Target, a peptidoglycan-binding domain-containing protein from Actinomycetes (possibly just one domain of it): MAVSVAMLGSGLLGVATATPASAATPTCDWVGSYAGAWVPMHRGTSTVNCNMVQGTNSPAVQKLQYSMNLCYGENLSLDGDFGPATKAALIRTQRKAGTPADGQYGPNTRTAMYHQAINGGCTRVP

Starting binder, a nanobody (VHH): DVQLVESGGGLVQPGGSLRLSCAASESIASIEIMAWYRQGPGEQRELVAVISSRGTTYYADSVKGRFTISRDNAKNMVYLLMSNLRPEDTAVYYCNRLDGDPWGQGTQVTVSS

Predicted starting complex, target first:
């Protein structure tokens, strides 16, 4: 991921080349504390800007499953497998949270849904 | 709910090793994911190692290659073998399910400088 900026000197507008979007949003495969909640994140970079989709297996998926059970009344197995049942539950969660219900967890779903709060209960995170 | 009791912490020199134990009050065979967390002084609790019921393991990058998580479902035990310990590994270590509540008292690991 290269960022290129061309400036034509002080007081001149540089030519800003649009860099390709930085690499695809990474997969959430870990869990961390973030803004008072346990939140899926990407292990290598510790970013919460990550995605999970059907077909993934990780500690992050188990945390998503638990947050949906706790905060949205779902009854998922906490197996860490993002299978059809997890996708269906996520669609229901997304509808309740008021975000597009595509069955994919990403940054828009993160900010819309409640997650397990570190100190008990449920909370939203940025 | 499963009660979890951590033990095996202590004071150790850099480069040393410790084995932490986590005793469960009930069978852990049906618990899909068991984990070790740690909390250093002034830090938030962080996930360190994970083991599935099938034996698949995951580690935080900071401990990969040095720590080994294992589980013995017959004894209702989870272990964390820590080797090549560093001062930054100093923390209270907690065992839990990945869905984590409630927490035990933890076991203190201090790597002396």

The site on the target takes in helix residues P59, Q62, K63 and Y66, strand residues W30, V31, S33, W38 and Q116, and loop residues R43, G44, N57 and S77 through D81. Numbering runs sequentially along each chain, with no antibody scheme applied. None of these binders has been made or tested, so every structure and binding effect is a computed prediction.

## Round 1: L98R

Does L98R, in the binder's CDR3, weaken the interaction with the target?

Result: Yes, the predicted interaction weakens sharply. Binder L98 rests against target P59 and Q62 and forms a backbone hydrogen bond with K63. With arginine, no reliable pose emerges. A long, positive side chain probably suits neither the nonpolar proline nor the nearby lysine.

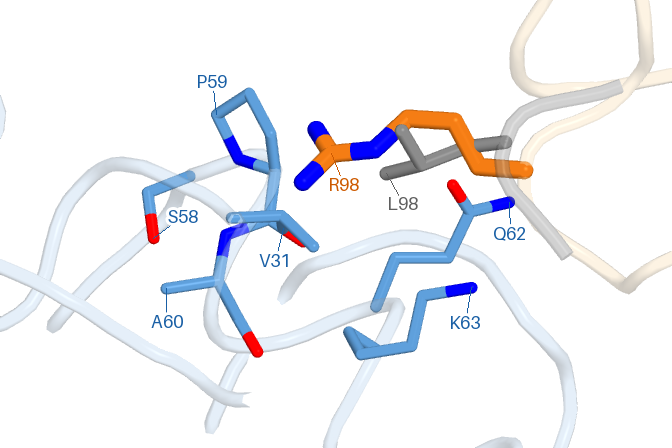
L98R, overlaid on the earlier design's pose near target P59, Q62 and K63, with the old side chain gray, the new one orange and target residues blue. The close-ups each come from a single predicted structure, whose polar contacts are dashed; some don't hold up in repeat predictions, and the text doesn't count them.

## Round 2: D99N

True or false: relative to the running best, D99N in CDR3 would favor binding.

Result: False; predicted binding is about the same. Asparagine, like aspartate, lies against target Y66 and keeps the backbone hydrogen bond to Q116, though binder Q44 loses its bond to target S33. The negative charge seems dispensable here. The starting design remains the running best.

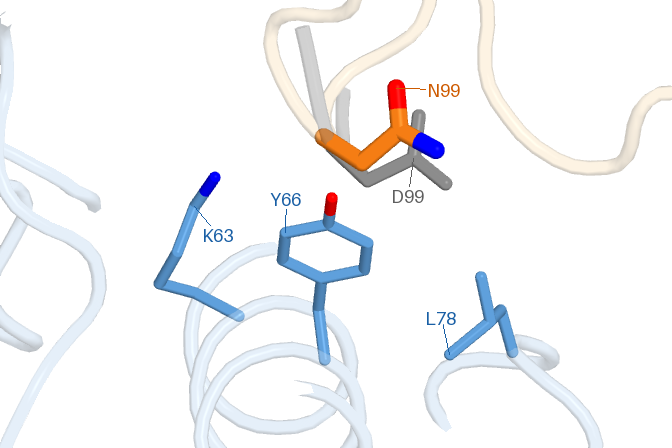
D99N beside target K63, Y66 and L78.

## Round 3: V50F and D99Q

Is binding preserved in the variant with V50F in CDR2 and D99Q?

Result: No, predicted binding is reduced. Binder V50 touches both W30 and P59 of the target, whereas phenylalanine reaches only P59. Q99 keeps the aspartate's contacts and adds a hydrogen bond to target Y66. The ring may be too bulky to sit against W30, but the two mutations cannot be judged separately.

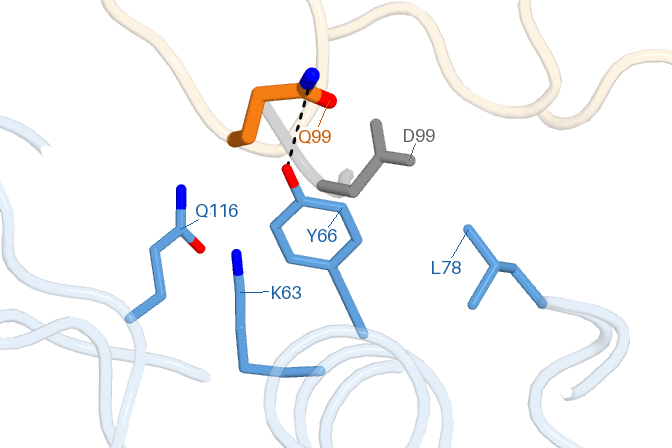
D99Q beside target K63, Y66, L78 and Q116.

## Round 4: E32K

Does E32K, in CDR1, weaken the interaction?

Result: No, the modelled interaction tightens. Binder E32 contacts target L78, and lysine keeps that contact while also reaching D79. Replacing a negative charge with a positive one plausibly suits this acidic loop, although no salt bridge appears. E32K is carried forward in the new running best.

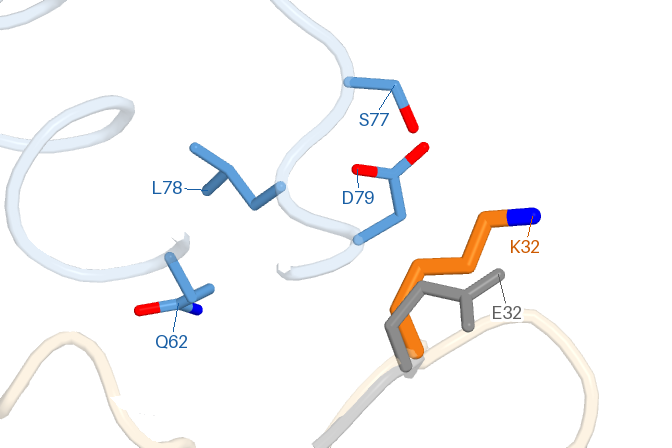
E32K beside target Q62, S77, L78 and D79.

## Round 5: Y58H and D99G

True or false: Y58H in CDR2, together with D99G, would favor binding.

Result: False; the pair is predicted to disfavor it. Binder Y58 lies against target W30, S58 and P59 and hydrogen-bonds to N57, while histidine retains only W30 and P59. Glycine has no side chain to offer target Y66, leaving a backbone bond to Q116. Binder K64 also comes close to the like-charged target R43. Any of these changes could contribute.

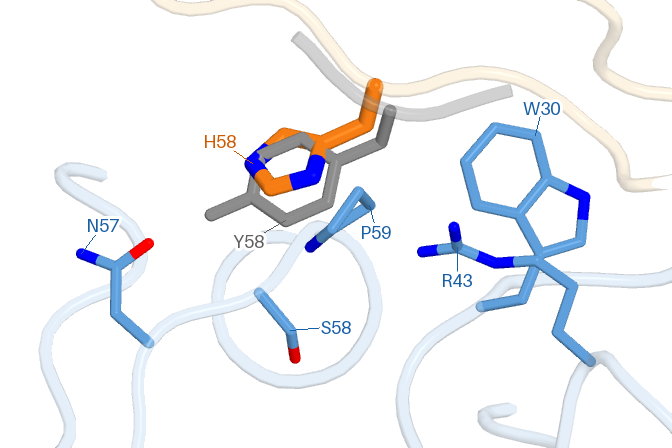
Y58H beside target W30, N57, S58 and P59.

## Round 6: V50Y and Y59F

Is binding preserved with V50Y and Y59F, both in CDR2?

Result: No, predicted binding falls steeply. The variant has no dependable pose in which to follow binder V50's contacts with target W30 and P59, or binder Y59's backbone bond to target R43. That bond should not need the tyrosine hydroxyl, so crowding at position 50 is the likelier cause, echoing round 3. Neither round isolates it.

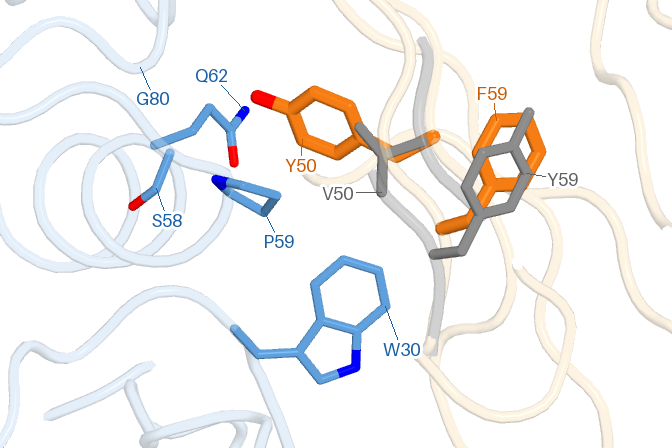
V50Y and Y59F, with target W30, S58, P59 and Q62.

## Round 7: R54T

Does R54T, in CDR2, weaken the interaction?

Result: No, the computed interaction is essentially unaffected. Neither arginine nor threonine holds a persistent contact with the target in this design, so shortening the side chain apparently costs little. The running best keeps R54.

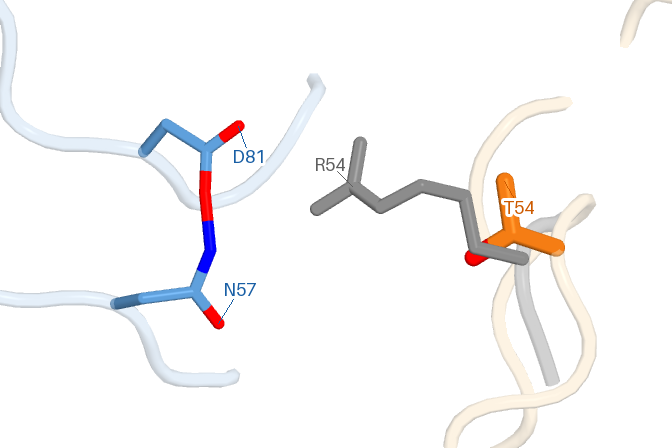
R54T near target N57 and D81.

## Round 8: Y58T and Y59Q

True or false: Y58T with Y59Q would favor binding.

Result: False; expected binding hardly changes. Binder T58 keeps target W30 and picks up R43, giving up N57, S58 and P59. Binder Q59 maintains the backbone bond to R43, and binder K64 again approaches that arginine. Neither tyrosine seems essential, but the pair is not adopted.

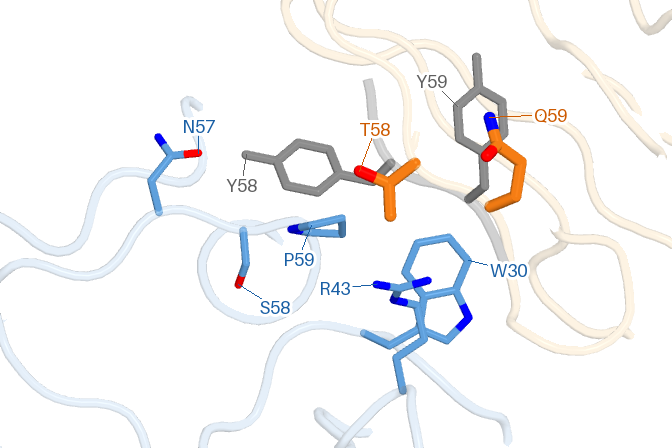
Y58T and Y59Q, with target W30, R43, N57 and P59.

## Round 9: D99Y

Is binding preserved in the D99Y variant?

Result: No, predicted binding is greatly reduced. Where aspartate touches only target Y66, tyrosine adds Q62 and L78, with a hydrogen bond to Q62 and a backbone bond to Q116. However, binder L47 loses target V31, and binder L98 loses its backbone bond to target K63. The ring may win its local contacts by displacing the rest of the binder.

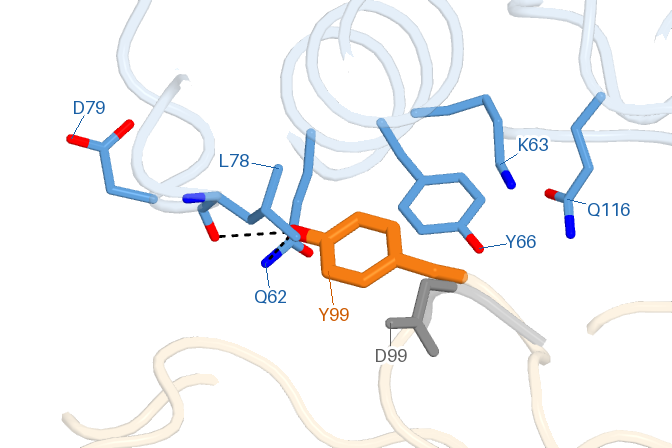
D99Y among target Q62, Y66, L78 and Q116.

## Round 10: D99M

Does D99M weaken the interaction?

Result: Yes, it weakens the modelled interaction. Methionine keeps the contact with target Y66 and makes the backbone bond to Q116, but binder L47 again parts from target V31. Since asparagine is tolerated, the trouble is probably a longer, nonpolar side chain in partly polar surroundings, more than the lost charge.

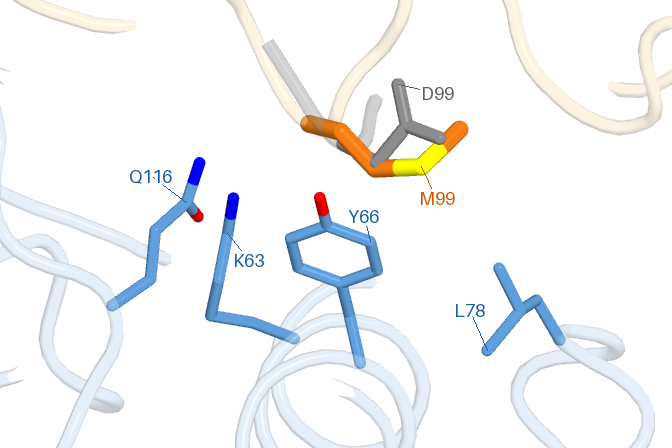
D99M beside target K63, Y66, L78 and Q116.

## Round 11: Y58K and Y59A

True or false: Y58K with Y59A would favor binding.

Result: False; predicted binding stays about level. Of binder Y58's partners, lysine retains only target W30. Even alanine at binder position 59 keeps the bond to target R43, as expected for a bond made by the backbone. Both positions look permissive, and the running best is unchanged.

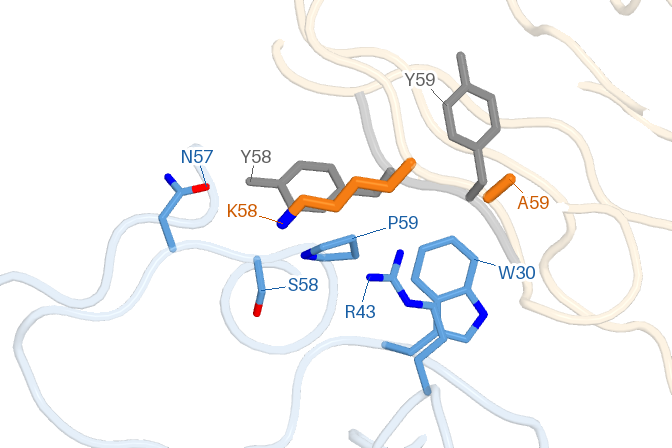
Y58K and Y59A, with target W30, R43, N57 and P59.

## Round 12: R54W

Is binding preserved in the R54W variant?

Result: No, computed binding drops sharply, and the complex has no trustworthy pose. Binder R54 has no lasting target contact to lose, so the contacts do not explain this. Given that threonine is tolerated, a large, rigid ring may crowd the target or disturb CDR2.

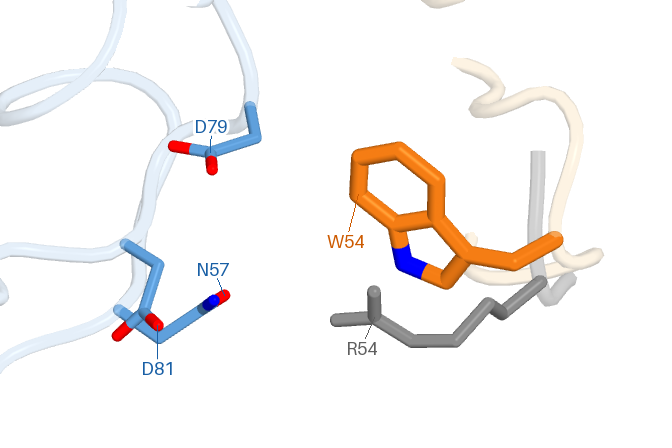
R54W near target N57, D79 and D81.

## Round 13: Y58P

Does Y58P weaken the interaction?

Result: No, the predicted interaction tightens. Proline stays against target W30 and P59 while giving up S58 and the hydrogen bond to N57. A shorter set of contacts does not explain the gain, but proline's compact ring may fit well against the tryptophan or stiffen the binder's backbone. Y58P joins E32K in the running best.

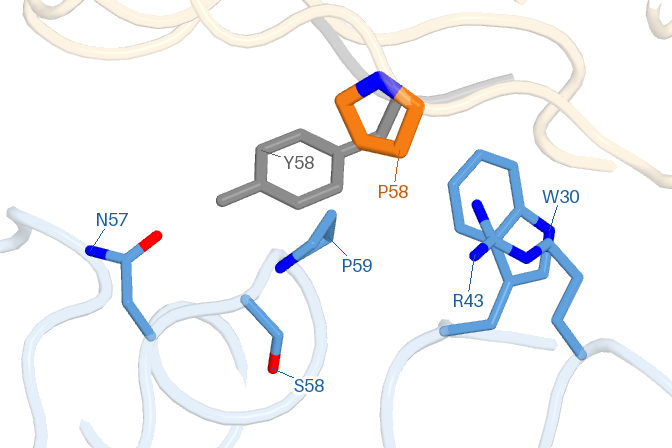
Y58P beside target W30, N57 and P59.

## Round 14: Y59T and D99E

True or false: Y59T with D99E would favor binding.

Result: True, according to the prediction. Binder T59 keeps the backbone bond to target R43. Glutamate, one carbon longer than aspartate, retains target Y66 and Q116 while adding a hydrogen bond to Q62 and contact with L78. Binder P58 loses target P59. The extra reach at position 99 is a plausible cause, but neither mutation is tested alone. Both are carried forward.

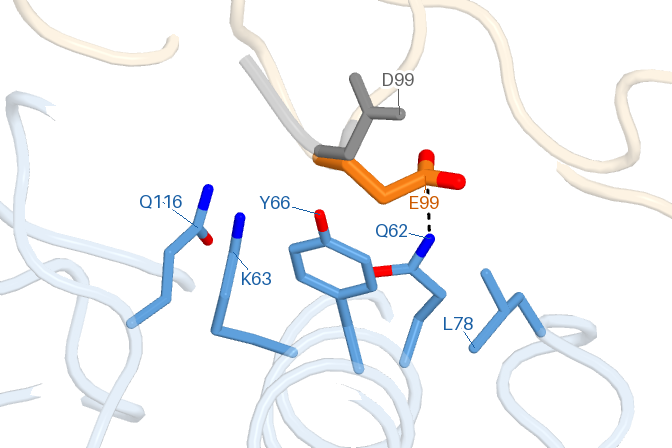
D99E among target Q62, Y66, L78 and Q116.

## Round 15: S53T and L98Q

Is binding preserved with S53T in CDR2 and L98Q?

Result: No, expected binding is reduced. Like serine, binder T53 touches target D79 and hydrogen-bonds to its backbone. Q98 keeps the leucine's contacts and adds a bond to the backbone of target P59. Yet binder K32 loses target L78, and binder E99 loses its bond to Q62. A polar residue may sit less well at position 98, though S53T could share the blame.

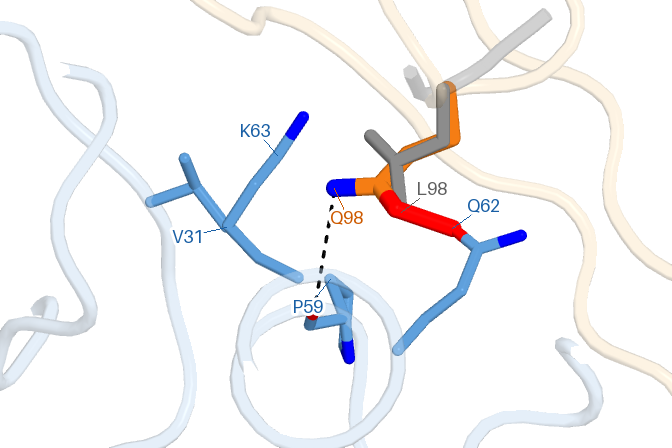
L98Q beside target V31, P59, Q62 and K63.

## Round 16: R97Y and E99Y

Do R97Y and E99Y, both in CDR3, weaken the interaction?

Result: Yes, they weaken the predicted interaction severely. Binder R97 only grazes target Y66, and its replacement finds no regular partner. Y99 keeps target Y66, L78 and Q116 but lacks glutamate's hydrogen bond to Q62. This agrees with tyrosine's poor showing in round 9, although R97Y may add to the loss.

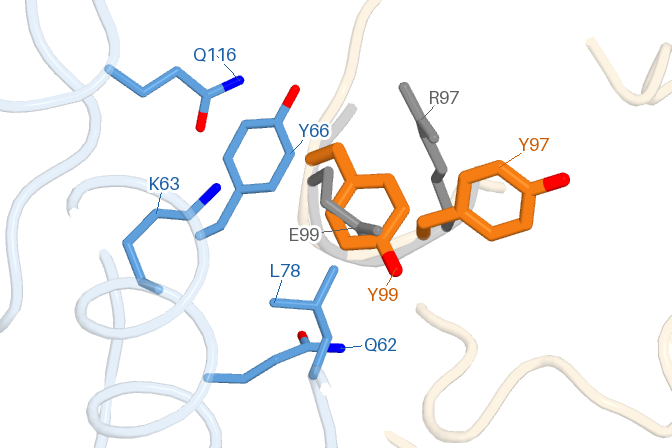
E99Y and R97Y, with target Q62, Y66, L78 and Q116.

## Round 17: E99Q and D101N

True or false: E99Q with D101N, also in CDR3, would favor binding.

Result: False; modelled binding is much the same. Glutamine preserves the bonds to target Q62 and Q116 and the contact with Y66, but loses L78. Binder position 101 just brushes Q116 either way, and binder I33 gains target D79. Hydrogen bonding seems to matter more than charge at position 99. The running best keeps E99 and D101.

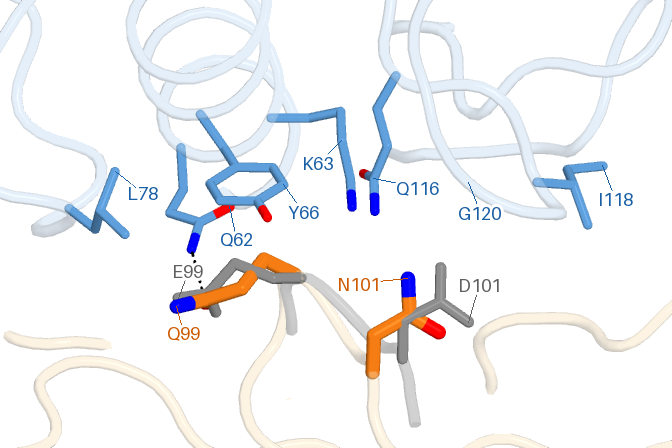
E99Q and D101N, with target Q62, Y66 and Q116.

## Round 18: L98W

Is binding preserved in the L98W variant?

Result: No, predicted binding is reduced. Tryptophan keeps the leucine's partners, spreads onto target V31, K63 and Y66, and adds hydrogen bonds involving Q62 and Q116. Binder I33, P58 and W103 gain contacts too. However, binder K32 loses target L78, and binder S53 loses both its bond and its contact with D79. The bulky ring may shift the binder away from that loop.

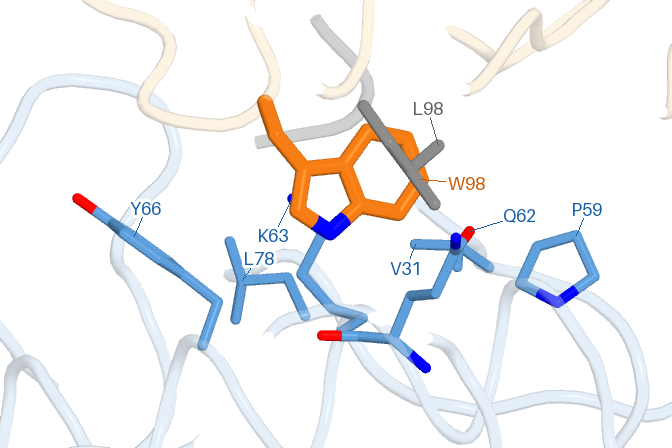
L98W among target V31, P59, Q62, K63 and Y66.

## The final design

The overall best comes from round 14 and carries E32K, Y58P, Y59T and D99E. It is predicted to bind far better than the starting design, with a confidently modelled interface.

Final sequence: DVQLVESGGGLVQPGGSLRLSCAASESIASIKIMAWYRQGPGEQRELVAVISSRGTTPTADSVKGRFTISRDNAKNMVYLLMSNLRPEDTAVYYCNRLEGDPWGQGTQVTVSS

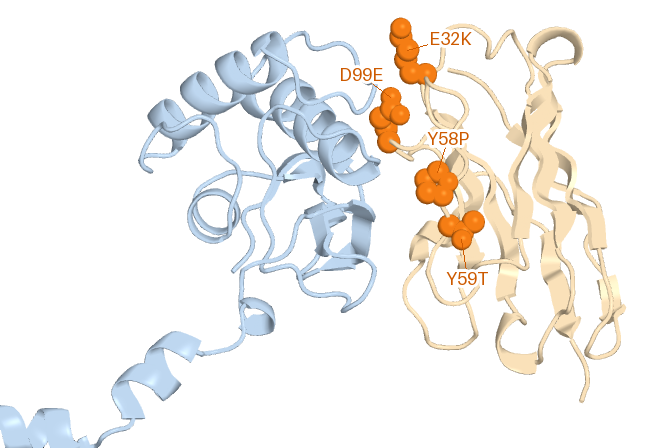
The whole final complex, with the target pale blue, the binder pale orange and the side chains that differ from the start as orange spheres.

## What this target wants

Around target W30, the predictions favor compact nonpolar side chains, supplied by binder L47, V50, P58 and A60. Nearby, binder Y37 rests on target W38. Binder position 59 bonds to target R43 through its backbone and accepts varied side chains, while binder D61 forms a salt bridge with that arginine.

At the target's helix, the predictions favor leucine at binder position 98, against P59 and Q62, with binder I33 also touching Q62. Position 99 does best with a polar side chain, such as glutamate or glutamine, long enough to hydrogen-bond to Q62 while lying against Y66.

At the target's acidic loop, they favor lysine over glutamate at binder position 32, with binder S53 bonded to the backbone of D79. Binder R54 touches target N57 and pairs with D81 in the final model, although threonine serves about as well in an earlier design.

The predictions disfavor arginine or tryptophan at binder position 98, tyrosine or methionine at 99, tryptophan at 54 and, less certainly, glutamine at 98 and aromatic rings at 50. Extra contacts from a large side chain appear to be a poor trade when they cost contacts elsewhere on the interface.